Shaping a nanobody against acylphosphatase

The target is an acylphosphatase from Bdellovibrionota, or possibly one domain of it. Its site combines helix and strand surfaces.

Target sequence: MLQMTLIIKGKVQRVGFRYSVVDFVHSEKLPIVGHVRNMPDGSVHVIAQGDIEALKELHRFCTKGPPRAEVREVEQDLIQINKAEFSDFVVLAD

Starting nanobody (VHH): EVQLVESGGGLVQAGGSLRLSCVASGISVKNYFLAWYRQPPGNERDWVATIFFNIIKYADSVKGRFTVSRDNAKNTLYLQMNSLEPEDTATYYCWDDYNKIWGQGTLVTVSS

Numbering is sequential along each chain, not by an antibody scheme. The target's helical positions at the site are Ile52, Leu55, Lys56, His59, Arg60 and Thr63, and its strands supply Leu2, Met4, Val74, Gln76, Asp77 and Leu78. Every structure and outcome here is a computed prediction, unconfirmed by experiment.

Problem: How does F53I, in the binder's CDR2, compare with the start?

Solution: It ranks far higher and is kept. The start has no reliable placement, whereas binder Ile53 nestles against target Met4, His59, Gln76, Asp77 and Leu78. A branched aliphatic group probably fits between helix and strands better than a phenyl ring.

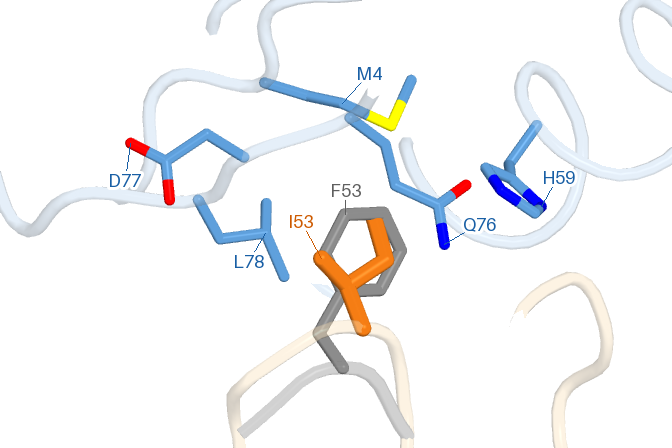
F53I is shown with the old side chain gray, the new one orange, and target Met4, His59, Gln76, Asp77 and Leu78 blue. Throughout, dashed lines are the polar contacts of just the one model drawn; the text counts only contacts that most of the models share.

Problem: What does Y98N do in CDR3?

Solution: The mutant underperforms badly in silico and is dropped. Binder Tyr98 lies against target Lys56, His59 and Arg60, hydrogen bonding to His59 and the Lys56 backbone. Asparagine probably lacks that reach, and the complex becomes uncertain.

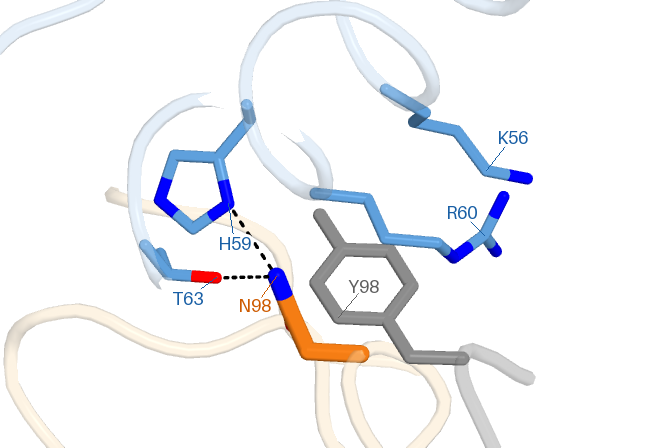
Y98N is shown with target Lys56, His59, Arg60 and Thr63.

Problem: How does the neighboring swap N99D fare?

Solution: It comes out ahead in the prediction and stays. Neither residue touches the target consistently, and binder Tyr98 loses its bond to the target Lys56 backbone, so contacts do not explain the gain. Negative charge may suit a helix bearing Lys56 and Arg60.

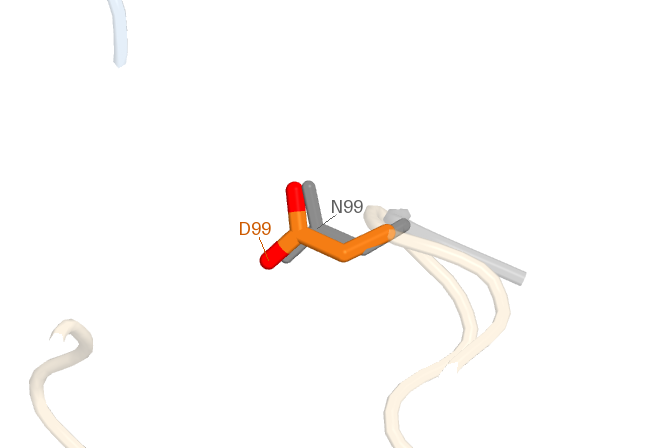
N99D is shown with no target residue near enough to draw.

Problem: What follows from N31S in CDR1?

Solution: It ranks far lower and is discarded. Binder Asn31 hydrogen bonds to target Gln76 and the Val74 backbone. Serine, perhaps too short to reach them, offers only a bond from its own backbone to target His59.

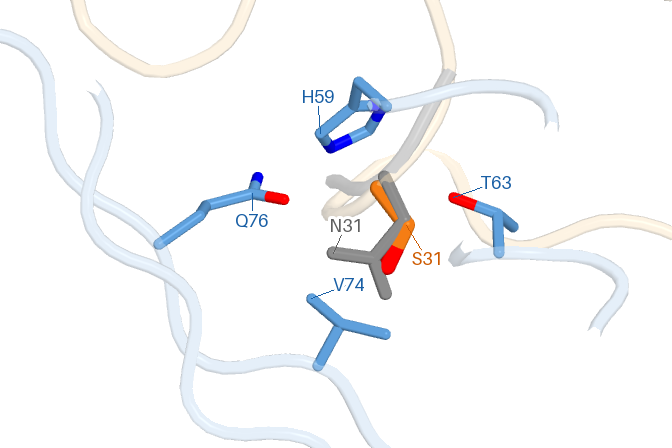
N31S is shown with target His59, Thr63, Val74 and Gln76.

Problem: What is the effect of F52V in CDR2?

Solution: It is predicted to impair binding severely, so binder Phe52 stays. That ring spans target Ile52, Lys56, His59 and Leu78. Valine likely cannot cover so broad a surface, and the mutant finds no dependable position.

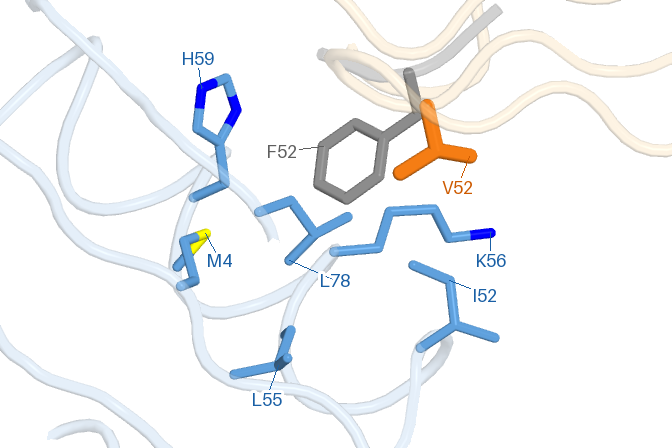
F52V is shown with target Ile52, Lys56, His59 and Leu78.

Problem: Back in CDR1, how does N31L do?

Solution: It outperforms the best design so far in silico and is adopted. Leucine trades asparagine's hydrogen bonds for nonpolar contact with target Val74. Binder Phe33 now meets target Ile52, binder Phe52 reaches target Leu55, and binder Tyr98 regains its bond to the target Lys56 backbone. These gains apparently outweigh losing binder Lys30's salt bridge to target Glu73 and Tyr98's packing against target His59.

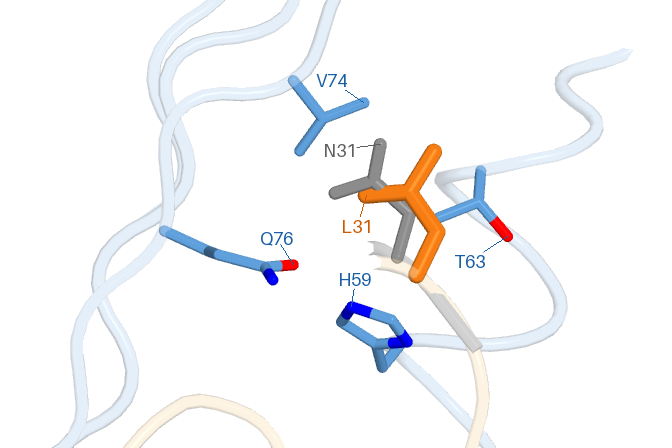
N31L is shown with target His59, Thr63, Val74 and Gln76.

Problem: What happens with Y98W in CDR3?

Solution: The mutant is far inferior by the score and is dropped. Binder Tyr98 hydrogen bonds with target Lys56, His59 and Arg60, while tryptophan leaves the docking uncertain. Its bulkier ring and missing hydroxyl are plausible causes.

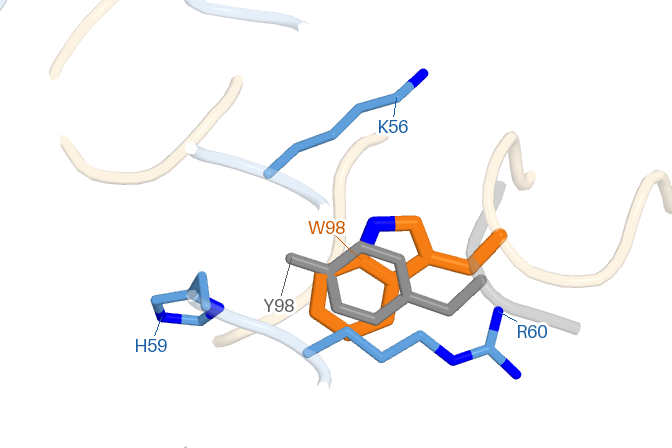
Y98W is shown with target Lys56, His59 and Arg60.

Problem: How does tryptophan fare in CDR1, as L31W?

Solution: It comes out far behind in the prediction, so leucine remains. Binder Trp31 spreads beyond target Val74 to Thr63, Arg72 and Glu73, and its backbone bonds to His59. However, the gains and losses that N31L brought elsewhere are reversed, suggesting that the bulk shifts the binder's seating.

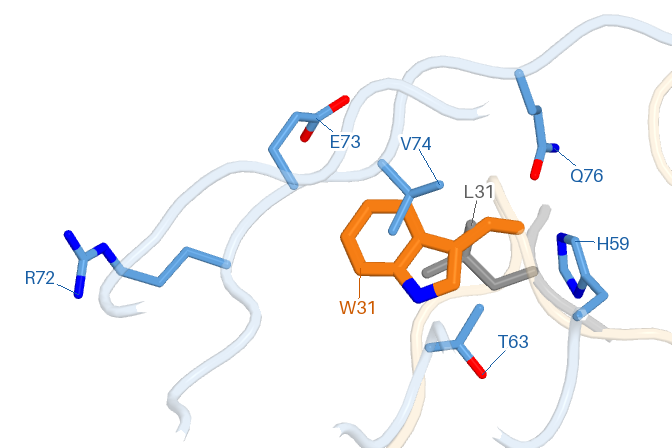
L31W is shown with target Thr63, Arg72, Glu73 and Val74.

Problem: Where does F52L, in CDR2, rank?

Solution: It ranks much lower and is set aside. Binder Leu52 keeps most of the ring's partners but misses target Leu55, and binder Ile55 leaves target Leu2. Hydrophobicity alone seems insufficient here.

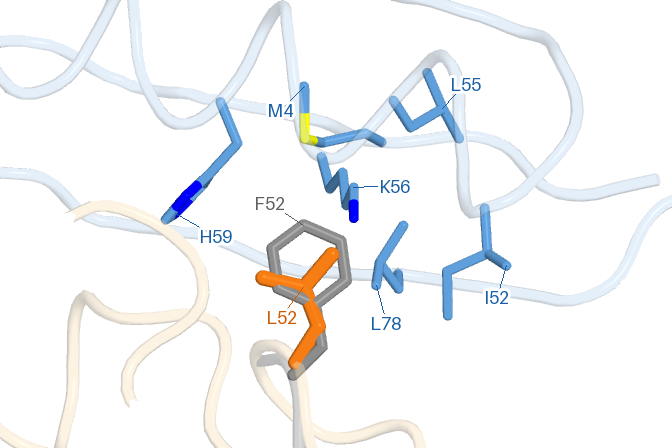
F52L is shown with target Ile52, Leu55, His59 and Leu78.

Problem: What does I55L do in the same loop?

Solution: It is predicted to improve binding and is carried forward. Binder Ile55 rests on target Leu2 and Leu78 in the strands, whereas the leucine meets target Ile52 on the helix. Both arrangements are nonpolar, so the gain probably reflects shape.

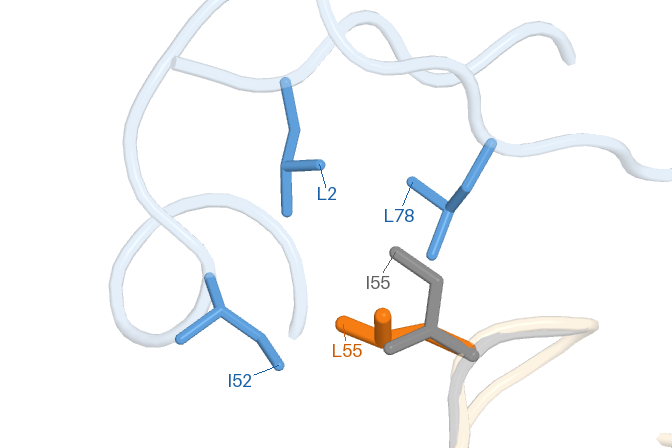
I55L is shown with target Leu2, Ile52 and Leu78.

Problem: On this updated background, how does Y98N fare?

Solution: It underperforms heavily in silico and is rejected. Binder Tyr98's hydrogen bonds along the helix give way to a glancing contact with target Arg60. Binder Leu31 gains a backbone bond to target His59, but binder Phe33 and Phe52 lose target Ile52 and Leu55, respectively. The tyrosine may help seat these other rings.

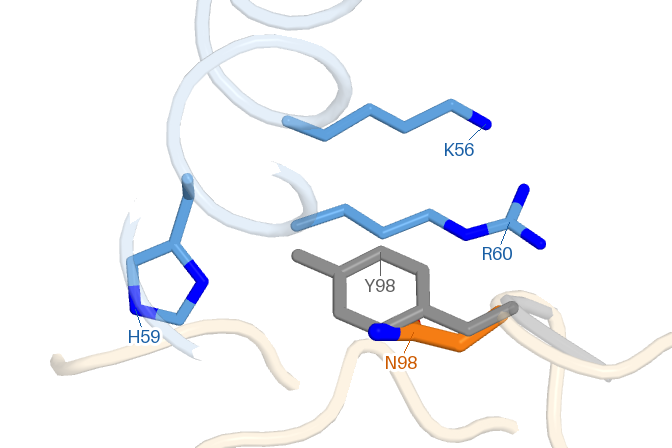
Y98N is shown with target Lys56, His59 and Arg60.

Problem: What comes of F52M in CDR2?

Solution: The prediction puts it far behind, and phenylalanine is retained. Binder Met52 still touches target Ile52, Lys56 and His59 but loses Leu55 and Leu78. Binder Lys30 also loses its bond to the target Val74 backbone, and binder Phe33 leaves target Ile52. A flexible chain seems a poor substitute for a flat ring.

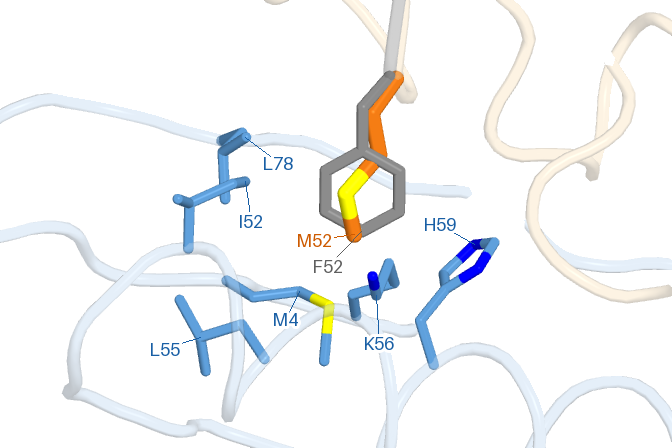
F52M is shown with target Ile52, Leu55, Lys56, His59 and Leu78.

Problem: How does I56L, also in CDR2, compare?

Solution: It ranks about level and is not adopted. Neither side chain has a lasting target contact, which may explain the tolerance. Binder Lys100 approaches the like-charged target Lys56 and binder Phe52 loses target Leu55, without evident net cost.

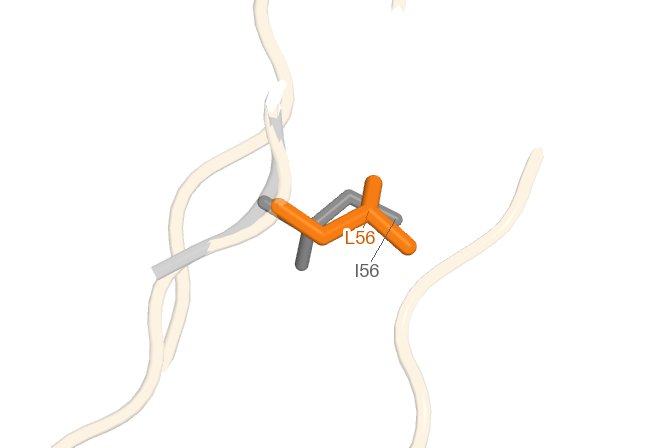
I56L is shown with no target residue near enough to draw.

Problem: What does Y98G do in CDR3?

Solution: It is predicted to impair binding greatly and is dropped. Glycine keeps the backbone bond to target Arg60 but forfeits all of the tyrosine's side-chain contacts, and binder Phe52 loses target Leu55. A new salt bridge from binder Asp99 to target Arg60 apparently cannot compensate.

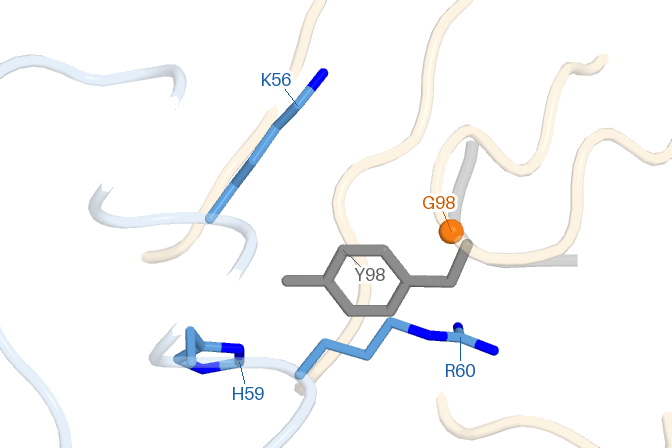
Y98G is shown with target Lys56, His59 and Arg60.

Problem: How does CDR2 respond to I53A?

Solution: By the score the mutant is far inferior, so binder Ile53 stays. Alanine retains target Gln76 and Leu78 but loses Met4, His59 and Asp77, probably leaving the space underfilled. Binder Leu55 picks up target Leu78, while binder Lys30 and Phe52 lose their links to target Val74 and Leu55.

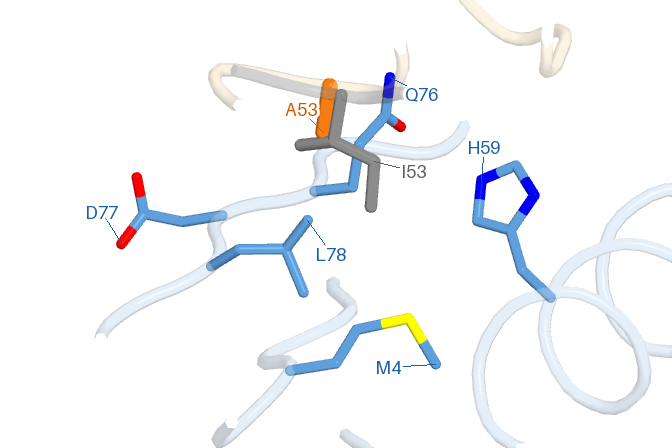
I53A is shown with target Met4, His59, Gln76, Asp77 and Leu78.

Problem: What is the result of L31S in CDR1?

Solution: It ranks far lower and is discarded. Binder Leu31 sits against target Thr63 and Val74 in the best design so far. Serine has only a backbone bond to target His59, and binder Lys30 loses its bond to target Val74. The missing nonpolar bulk likely matters.

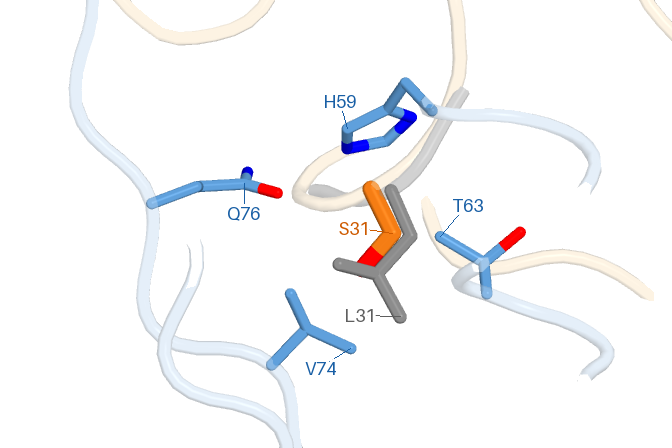
L31S is shown with target His59, Thr63, Val74 and Gln76.

Problem: How does leucine's isomer do there, in L31I?

Solution: It underperforms in silico and is not kept. Binder Ile31 touches the same target residues, Thr63 and Val74, so the cause may lie elsewhere. Binder Leu55 and Asp97 gain packing against target Leu78 and Lys56, but binder Lys30 and Phe52 lose their links to target Val74 and Leu55. Branching nearer the backbone may nudge the loop.

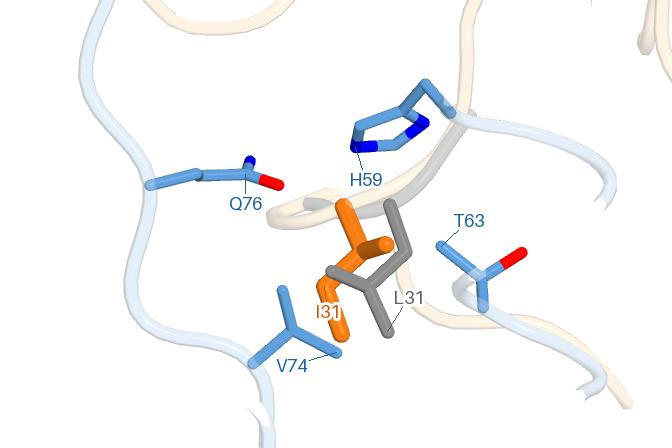
L31I is shown with target His59, Thr63, Val74 and Gln76.

The best design overall carries N31L, F53I, I55L and N99D. It ranks far higher than the start, and its interface is predicted with confidence.

Final sequence: EVQLVESGGGLVQAGGSLRLSCVASGISVKLYFLAWYRQPPGNERDWVATIFINLIKYADSVKGRFTVSRDNAKNTLYLQMNSLEPEDTATYYCWDDYDKIWGQGTLVTVSS

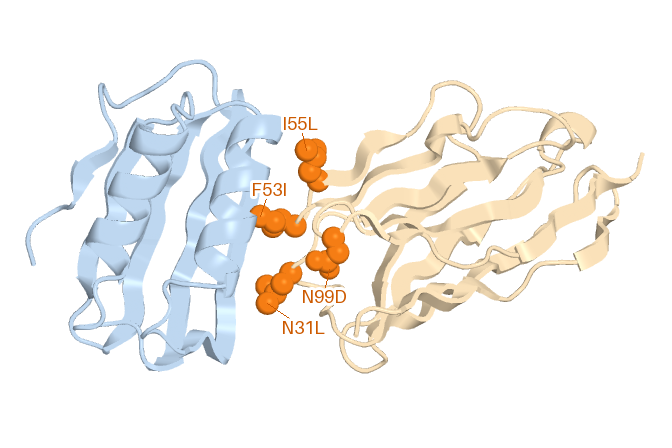
The whole final complex is shown with the target pale blue, the binder pale orange and the swapped side chains as orange spheres.

Against this target, the predictions favor a closely fitted hydrophobic CDR2. That means phenylalanine at binder position 52 to span the helix and target Leu78, isoleucine at 53 between helix and strands, and leucine at 55 against target Ile52. In CDR1 they favor leucine at 31 beside target Thr63 and Val74. In CDR3 they favor tyrosine at 98, for packing and hydrogen bonds along the helix, and aspartate at 99, despite its lack of steady contact.

Other binder residues support the modelled interface, though none is varied. Lys30 hydrogen bonds to target Val74 and Gln76, and binder Asn54 to target Asp77 and Leu78. Binder Phe33 covers target Ile52 and Lys56, and binder Asp97 forms a salt bridge with that lysine.

The predictions disfavor nonaromatic replacements at binder position 52, alanine or phenylalanine at 53, serine, tryptophan or (less strongly) isoleucine at 31, and asparagine, glycine or tryptophan at 98. At these positions, matching size and shape appears to count for more than simply touching more of the target.